# Side-chain edits to a minibinder against a DUF1579 protein

The target was a DUF1579 domain-containing protein from Actinomycetes, possibly a single domain of a longer chain. Its site was a stretch of beta sheet with the adjoining loops, and the binder was a 68-residue miniprotein.

Target sequence: MSAETMAALTPLRGLWRTSGHVLDGSGRRTAEITGTDEYELMTGGQWLIHRVDVLVGGARTVALELIGDPGEDGTFAMRAFDGSGAYDEMRLSVADGGVLHLAGEGVRSTLRVDRDAMEALWERDDGVRWVPWMEMRFDRIR

Starting binder sequence: MKFLLENGDFSLQVKKINGEWYVRIQLFEKKDGKLNPLVDLKLKAKSKEDARKKFKKVGKIFVDIFGR

Modelled complex:
Amino acid sequence: MSAETMAALTPLRGLWRTSGHVLDGSGRRTAEITGTDEYELMTGGQWLIHRVDVLVGGARTVALELIGDPGEDGTFAMRAFDGSGAYDEMRLSVADGGVLHLAGEGVRSTLRVDRDAMEALWERDDGVRWVPWMEMRFDRIR
Amino acid sequence: MKFLLENGDFSLQVKKINGEWYVRIQLFEKKDGKLNPLVDLKLKAKSKEDARKKFKKVGKIFVDIFGR
Repeated sequence: MSAETMAALTPLRGLWRTSGHVLDGSGRRTAEITGTDEYELMTGGQWLIHRVDVLVGGARTVALELIGDPGEDGTFAMRAFDGSGAYDEMRLSVADGGVLHLAGEGVRSTLRVDRDAMEALWERDDGVRWVPWMEMRFDRIR
Repeated sequence: MKFLLENGDFSLQVKKINGEWYVRIQLFEKKDGKLNPLVDLKLKAKSKEDARKKFKKVGKIFVDIFGR
């Protein structure tokens, strides 16, 4: 896959200060999320490495996401690992206006990306409907 | 498990640290003649056997992505 395809993910690259909250199913803020998110393009240009290092309600949570391997429809594979040993596969698609859509089994998010800020709302399917799960803002550090 | 990437190294190990079992994922890239760390993540495991199961699962994923 060409470097031009991966160039669509350029707005994500960098180090971001993360703030946000876990939401209960009615959208009320519960645990606070603080920390960093970093997206780094691996040498060779084929994989974007996303490192998450946050506190969720004071408990450290680390995660790794590998983004690449675009399909025929132009979406990207996102392979996610966290410190608990969980593994999830998701798809990332790029829309107009700095919007990215992330979708996996029973989870989804819309990420809105500007030069110096990003915002995300994560939702999960509770078997009946999509309910709020997490909200985050990311402020570019570099 | 270890293997060389075109531009770096991948390492996956079962480790016991302070009585707890982990699977450690390390990914380095070679840049300007030096290895730069891209990933160093410890995945918690309940036991040695659980660690071996996670090792196989994670190893297959990384071989599928980065293997030759």

All structures and binding effects described here were predicted by computation, not measured. At each step, a script edited the best design so far, called the parent. Edits always refer to the binder, and target residues are identified as such.

## Strand and helix contacts across the site

The first step combined Asn7Leu + Leu27Asn + Leu38Arg + Val39Tyr. Asn7, in a loop, rested on target Thr43. In the strands, Leu27 touched target Met42, Val39 touched target Leu64, and Leu38 lay against target Glu40 and Met42, with a backbone hydrogen bond to Arg51. Following these edits, the predicted complex was about equally stable, and the parent was retained.

In a shifted pose, Arg38 formed salt bridges with target Glu38 and Glu40, Asn27 hydrogen-bonded to target Arg51, and Tyr39 spread over target Arg51 and Val62 to Leu64. However, Arg38 sat near the like charge of target Arg51, and both Leu7 and binder Glu29 lost their hold on target Thr43. Gains and losses may have cancelled.

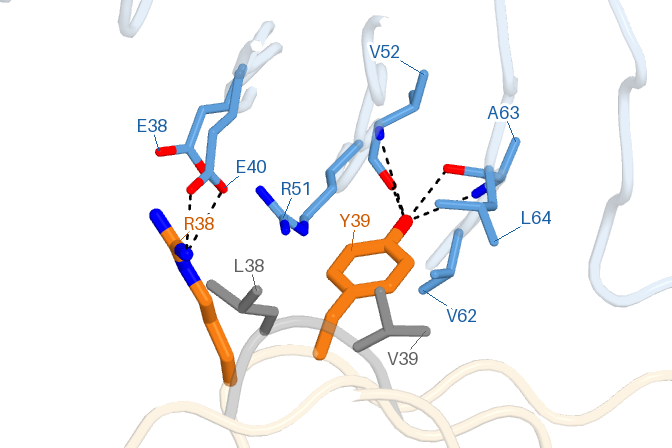
Val39Tyr and Leu38Arg near target Glu38, Glu40, Arg51 and Leu64, with the old binder laid onto the new pose, old side chains gray, new ones orange and target residues blue. These views use one predicted model apiece and draw its polar contacts as dashes; the text goes by what most predictions agree on, which may be fewer bonds.

Phe62His altered a helix residue that lay against target Leu66 and Phe81. Of the two designs, the better predicted binder was the parent, by a wide margin. The variant could not be placed reliably on the target. Histidine is smaller and more polar than phenylalanine, and probably suited this hydrophobic patch poorly.

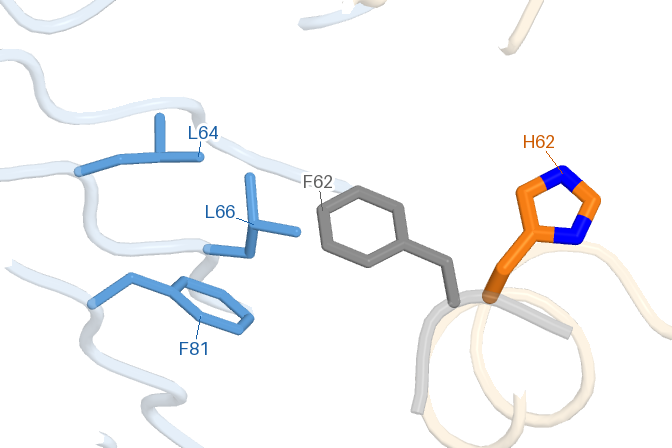
Phe62His with target Leu64, Leu66 and Phe81.

One helical turn earlier, Val58Thr changed another neighbor of target Phe81. In predicted binding this was a large improvement, and the variant became the parent. Threonine keeps valine's branched shape while exchanging a methyl for a hydroxyl. It touched the same ring, so the contacts did not explain the gain.

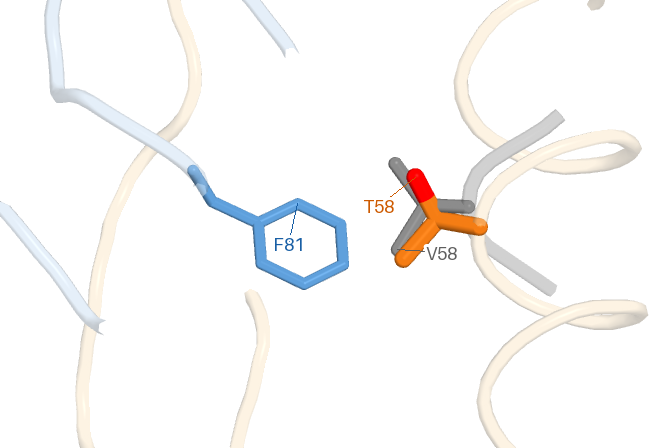
Val58Thr with target Phe81.

Leu5Phe + Gly8Ala + Phe28Tyr + Lys31Leu changed loop and strand residues that had no stable contact with the target. Against the parent, the variant was predicted to bind tighter, and all four edits were carried forward. Leu31 now rested on target Thr43, Ala8 and Tyr28 grazed target Met42, and Phe5 stayed clear. Extra nonpolar cover for this target loop may have helped, although no edit was tested alone.

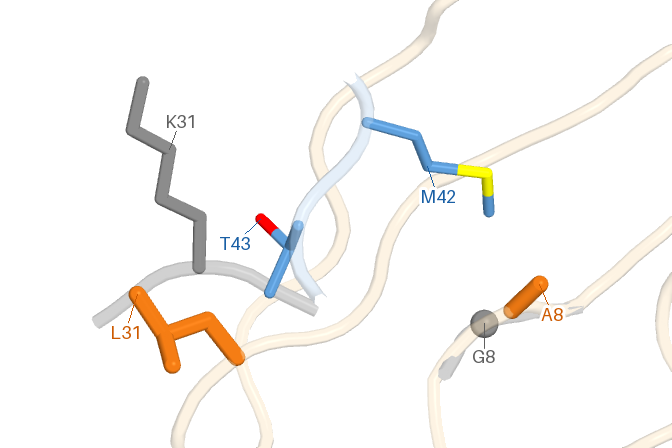
Lys31Leu and Gly8Ala with target Met42 and Thr43.

In Asn7Trp + Lys57Ile + Ile61Tyr + Ile65Met, the original Asn7 only brushed target Met42 and Thr43. On the helix, Lys57 touched target Tyr87, Ile61 target Phe81 and Tyr87, and Ile65 target Trp47, Leu66 and Arg79. The modelled complex was far less stable after these edits, and no dependable pose emerged. The added bulk may have crowded the interface, but the cause could not be assigned to one position.

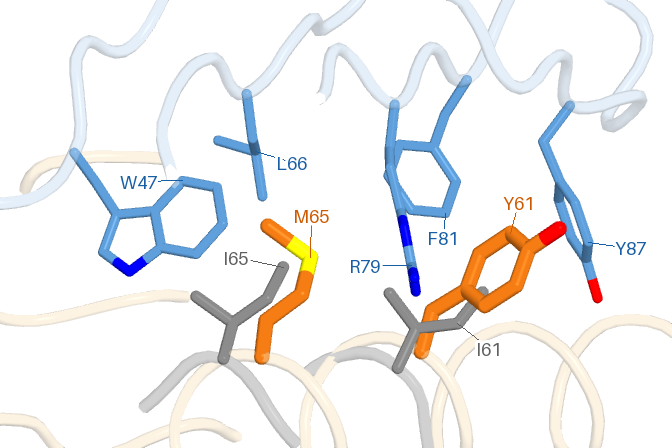
Ile61Tyr and Ile65Met with target Trp47, Leu66, Arg79, Phe81 and Tyr87.

The next step was Leu27Ile + Leu38Gln + Lys44Arg + Ile65Met. Leu27 grazed target Ile49, and Leu38 touched target Met42 while bonding to Arg51 through its backbone. Lys44 shared a backbone hydrogen bond with target Gly83 and rested on Ser84, and Ile65 sat against target Trp47, Leu66 and Arg79. The better predicted binder of the pair was the parent.

Arg44 and Met65 preserved the old contacts, Met65 adding a backbone hydrogen bond to target Trp47, while Ile27 grazed target Leu64. Gln38 gained a hydrogen bond to target Arg51 but left Met42. Binder Leu41 and Phe62 also parted from target Leu64 and Leu66, respectively, suggesting that the new polar bonds did not repay the lost hydrophobic packing.

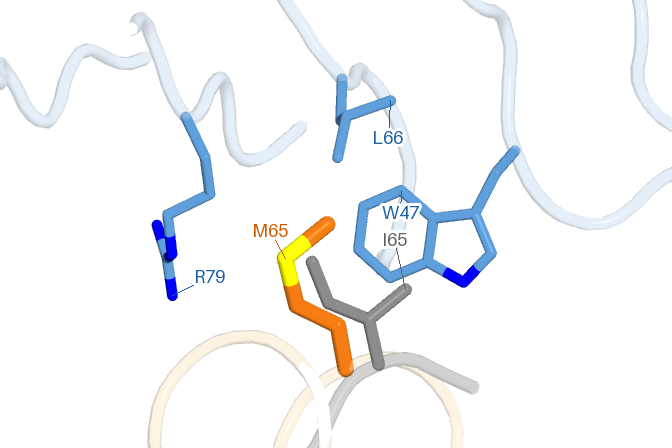
Ile65Met with target Trp47, Leu66 and Arg79.

## The target's loops and the Trp47–Phe81 surface

Leu27Phe + Glu29Ile edited the third strand. Leu27 had slight contact with target Ile49, while Glu29 lay on target Met42 and Thr43 and hydrogen-bonded to the side chain and backbone of Thr43, despite the like charge of target Glu40 nearby. The predicted result was a large setback. Phe27 still only skimmed target Ile49, and Ile29 made glancing contact with target Glu40 and Ile49. An isoleucine side chain cannot hydrogen-bond, and losing the link to target Thr43 may have cost more than removing the repulsion saved.

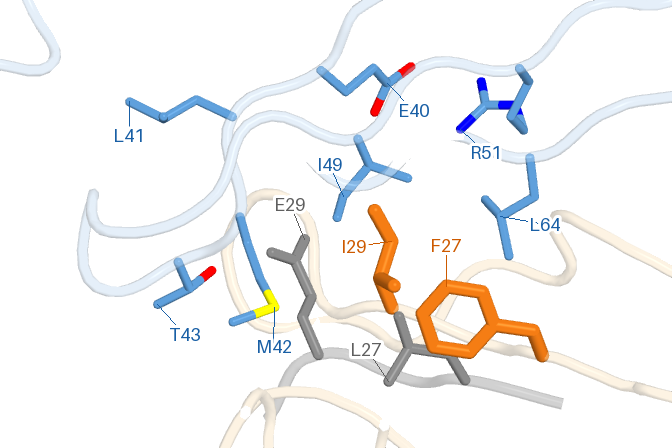
Glu29Ile and Leu27Phe with target Glu40, Met42, Thr43 and Ile49.

Ala8Arg + Ile65Phe enlarged a residue that grazed target Met42 and another that met target Trp47, Leu66 and Arg79. Compared with the parent, the variant was expected to bind much more weakly. Arg8 now lay against target Met42, and Phe65 kept the old partners and added target Ile67. The broader contact did not explain the loss, though either side chain may have fitted with strain.

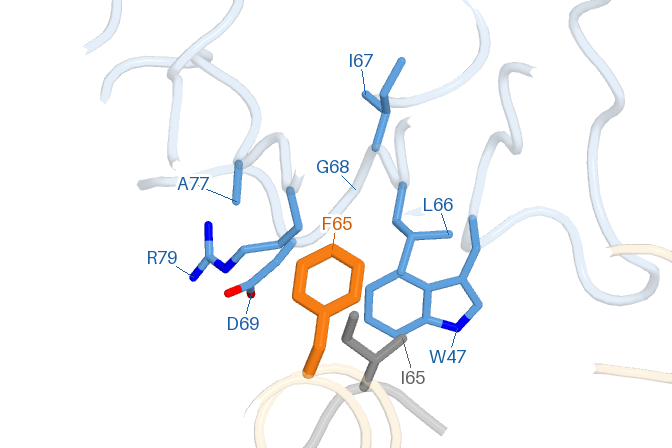
Ile65Phe with target Trp47, Leu66, Ile67 and Arg79.

Lys44Asp reversed the charge of the strand residue that touched target Ser84 and paired its backbone with Gly83. Following this edit, the computed complex was less stable. Asp44 kept both interactions and also pressed against target Gly83. One possible reason for the loss was the added negative charge near a loop that follows target Asp82, although no direct repulsion was seen.

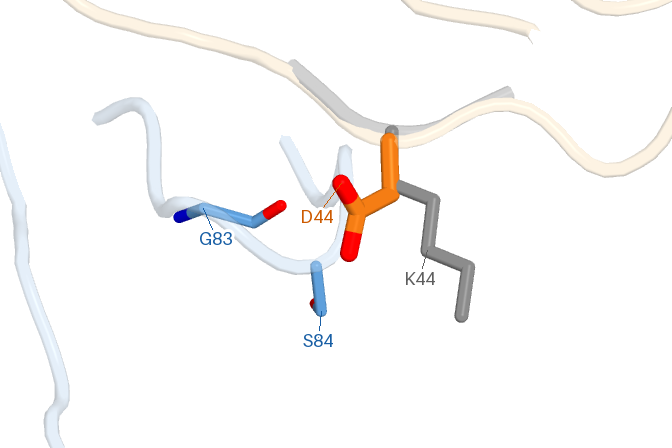
Lys44Asp with target Gly83 and Ser84.

Phe62Arg returned to the ring lying on target Leu66 and Phe81. Of parent and variant, the parent was by far the better predicted binder. The model found no convincing placement for the variant, consistent with the cost of burying a charge on a nonpolar surface.

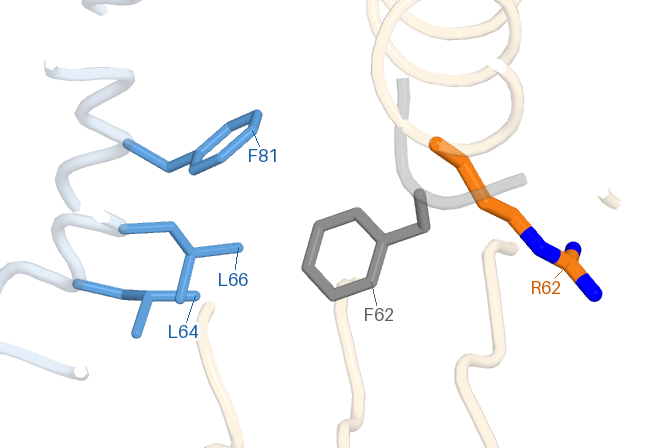
Phe62Arg with target Leu64, Leu66 and Phe81.

Ile65Gln changed only the helix residue against target Trp47, Leu66 and Arg79. For predicted binding, it amounted to a major setback. Gln65 reached the same partners, but binder Glu29 slipped off target Met42 and binder Leu41 off target Leu64. A flexible, polar side chain probably filled this spot less well than compact isoleucine.

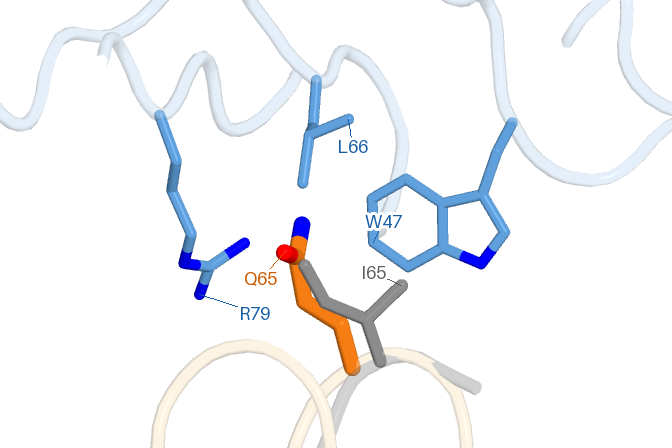
Ile65Gln with target Trp47, Leu66 and Arg79.

## The fourth strand and the neighboring helix

Leu41Met + Lys42Tyr edited adjacent strand residues, of which Leu41 lay on target Val62 and Leu64 and Lys42 brushed target Gly83. Relative to the parent, the variant bound tighter in the model, and it became the new parent. Met41 kept leucine's partners and also reached target Ala63 and Asp82, whereas Tyr42 remained marginal. Elsewhere, binder Asp64 gained a salt bridge with target Arg79, and binder Phe66 settled on target Leu66. Methionine's longer reach was a plausible contributor, but the two edits were not separated.

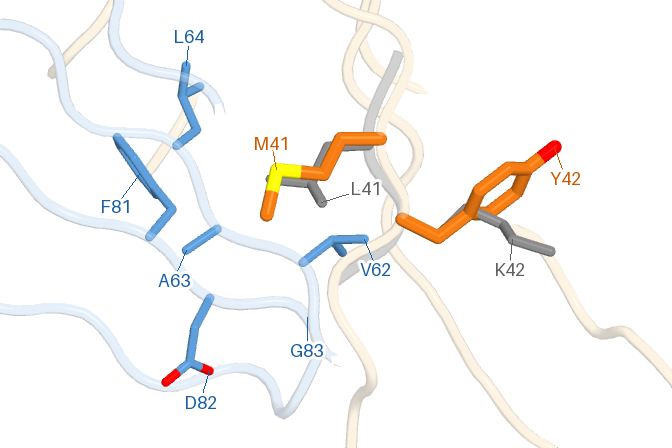
Leu41Met and Lys42Tyr with target Val62, Ala63, Leu64, Asp82 and Gly83.

Tyr28Phe + Thr58Leu removed hydroxyls from a residue grazing target Met42 and one resting on target Phe81. With these edits, the predicted complex was much less stable. Both positions kept their partners, but binder Glu29, Leu31 and Lys44 lost packing against target Met42, Thr43 and Ser84, respectively. The larger leucine may have disturbed the binder's seating, although a role for Phe28 was not excluded.

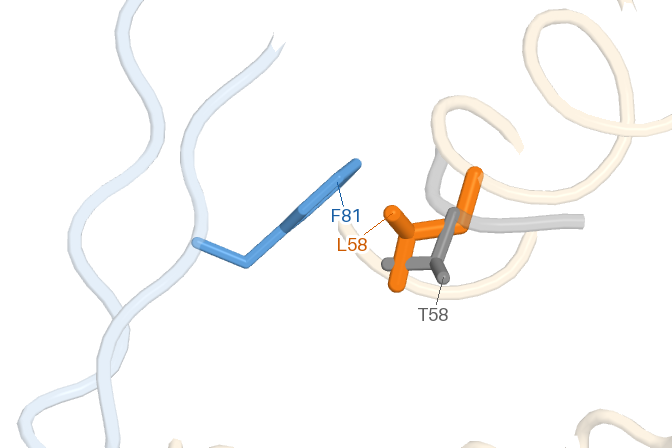
Thr58Leu with target Phe81.

Glu29Val + Met41Leu + Lys44Asn + Phe66Ile spanned the interface. Glu29 bonded to target Thr43, Met41 covered target Val62 to Leu64 and Asp82, Lys44 met target Gly83 and Ser84, and Phe66 lay on target Met42, Trp47 and Leu66. The stronger predicted binder was the parent, by a long way, and the variant had no trustworthy pose. Leucine had been tolerated at position 41 in earlier parents, so the other edits, which among other things removed a carboxylate and an aromatic ring, were likelier causes.

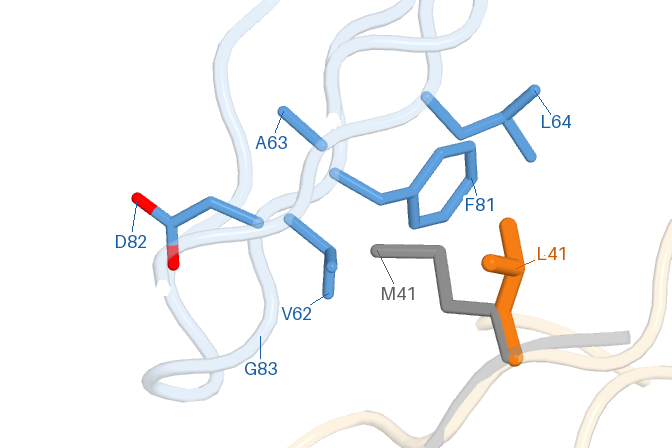
Met41Leu with target Val62, Leu64, Phe81 and Asp82, the variant laid onto the parent's pose.

In Lys53Glu + Ile65Leu, both on the helix, Lys53 had no lasting target contact, while Ile65 met target Trp47, Leu66 and Arg79. The computed outcome was a large setback. Glu53 also stayed off the target, and Leu65 no longer reached target Leu66. The salt bridge from binder Asp64 to target Arg79 disappeared, as did the packing of binder Lys44 on target Ser84. Isoleucine's branching pattern may matter here, though the charge reversal could also have contributed.

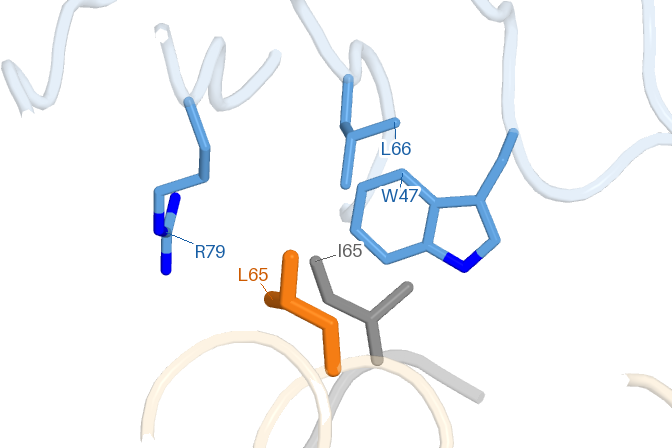
Ile65Leu with target Trp47, Leu66 and Arg79.

Phe62Ser put a small polar group in place of the ring on target Leu66 and Phe81. The variant was predicted to bind far more weakly than the parent and could not be positioned with confidence. Like histidine and arginine, serine probably failed to supply the broad nonpolar face this patch favored.

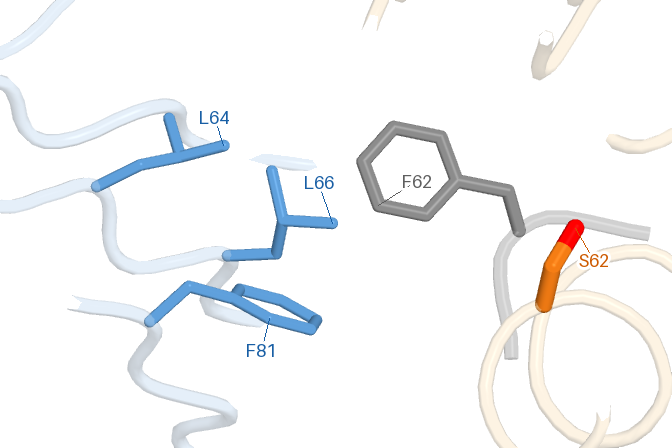
Phe62Ser with target Leu64, Leu66 and Phe81.

## Charged and peripheral contacts

The next step combined Leu27Tyr + Glu29Arg + Tyr42Phe + Asp64Glu. Leu27 grazed target Met42 and Ile49, Glu29 bonded to target Thr43, and Tyr42 brushed target Gly83. Asp64 paired with target Arg79, close to the like charge of target Asp69. After these edits, the modelled complex was far less stable.

Tyr27 rested on target Ile49, Arg29 formed a salt bridge with target Glu40, and Phe42 and Glu64 kept their predecessors' favorable contacts. However, the hydrogen bonds to target Thr43 vanished, and binder Leu31, Leu38 and Arg68 left target Thr43, Met42 and Asp69, respectively. The new charge pair apparently did not compensate.

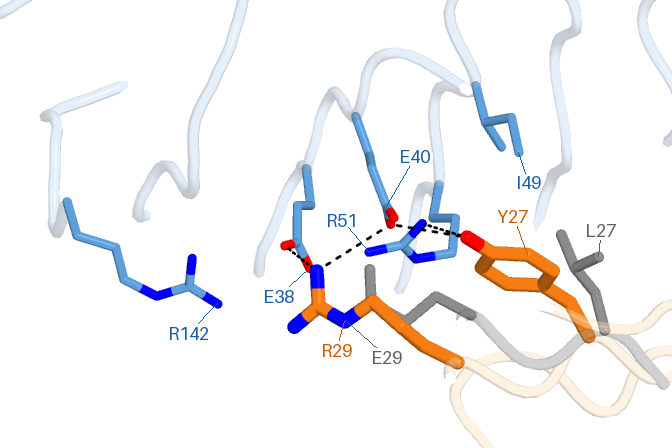
Glu29Arg and Leu27Tyr with target Glu40, Ile49 and Arg51, the old binder laid onto the new pose.

In Tyr42Ser + Leu43Asn + Ile61Lys + Asp64Glu, the original Tyr42 skimmed target Gly83, Leu43 and Ile61 shared target Phe81, Ile61 also touched target Tyr87, and Asp64 paired with target Arg79. Of the two designs, the parent was much the better predicted binder. Lys61 kept both aromatic partners and added a salt bridge to target Glu89, but Asn43 moved to target Gly83, Ser42 and Glu64 made no stable contact, and binder Lys44 lost its backbone bond. Polar groups around target Phe81 probably weakened the hydrophobic cluster.

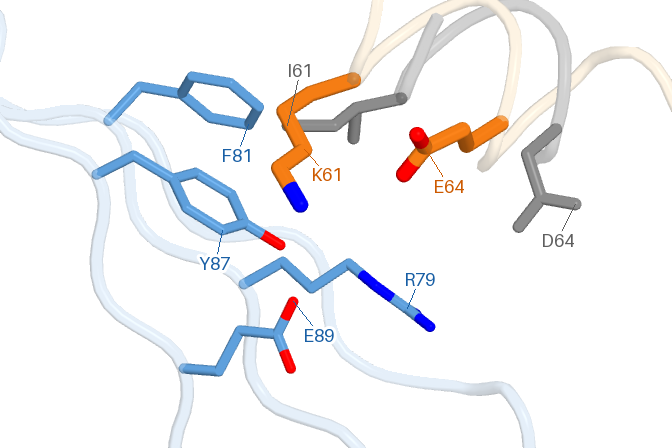
Ile61Lys and Asp64Glu with target Arg79, Phe81, Tyr87 and Glu89.

Ala8Val + Leu31Ala changed a residue just touching target Met42 and one resting on target Thr43. In predicted binding, this was a substantial setback. Val8 still only grazed target Met42, while Ala31 hardly reached target Thr43. Reduced cover of that threonine was a plausible cause, though Val8 may have shared in the loss.

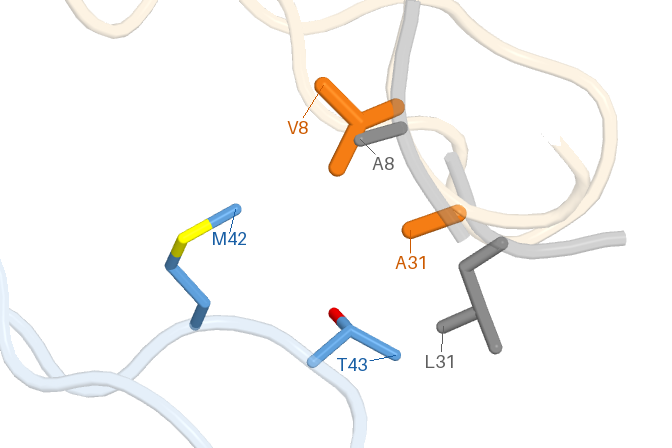
Leu31Ala and Ala8Val with target Met42 and Thr43.

## The resulting interface

The best design overall carried Leu5Phe + Gly8Ala + Phe28Tyr + Lys31Leu + Leu41Met + Lys42Tyr + Val58Thr. Its interface was modelled with confidence, and it was predicted to bind far better than the starting design.

Final binder sequence: MKFLFENADFSLQVKKINGEWYVRIQLYEKLDGKLNPLVDMYLKAKSKEDARKKFKKTGKIFVDIFGR

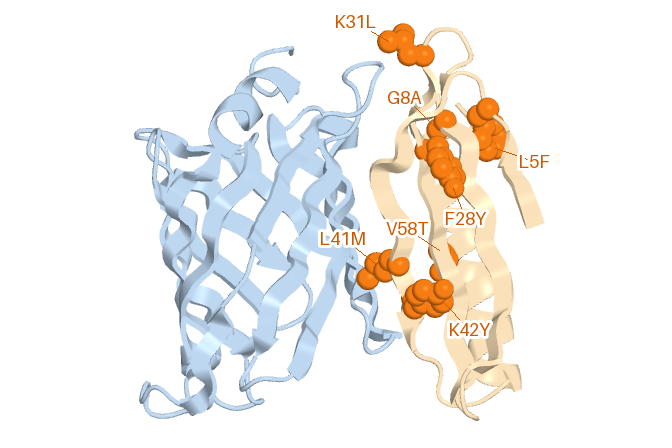
The whole final complex, with the target pale blue, the binder pale orange and side chains that differ from the start as orange spheres.

The predictions favored a hydrophobic helix face over target Trp47, Leu66, Phe81 and Tyr87, supplied by binder Ile61, Phe62, Ile65 and Phe66, with Leu43 alongside. Single edits supported a large nonpolar ring at position 62 and isoleucine over glutamine at 65, and every other variant altering Ile65 also fell behind. Position 58 favored threonine over valine, for reasons the contacts left open.

On the binder's strands, the evidence came mostly from combined edits. It favored Glu29 hydrogen-bonding to target Thr43, leucines at 31 and 38 covering target Thr43 and Met42, and a long nonpolar Met41 across target Val62 to Leu64. Binder Lys44 held a backbone bond to target Gly83, and at the rim, binder Asp64 and Arg68 paired with target Arg79 and Asp69. The predictions argued against polar or charged replacements in the hydrophobic cluster, extra bulk on the helix face, aspartate at position 44, and new salt bridges gained at the expense of existing packing.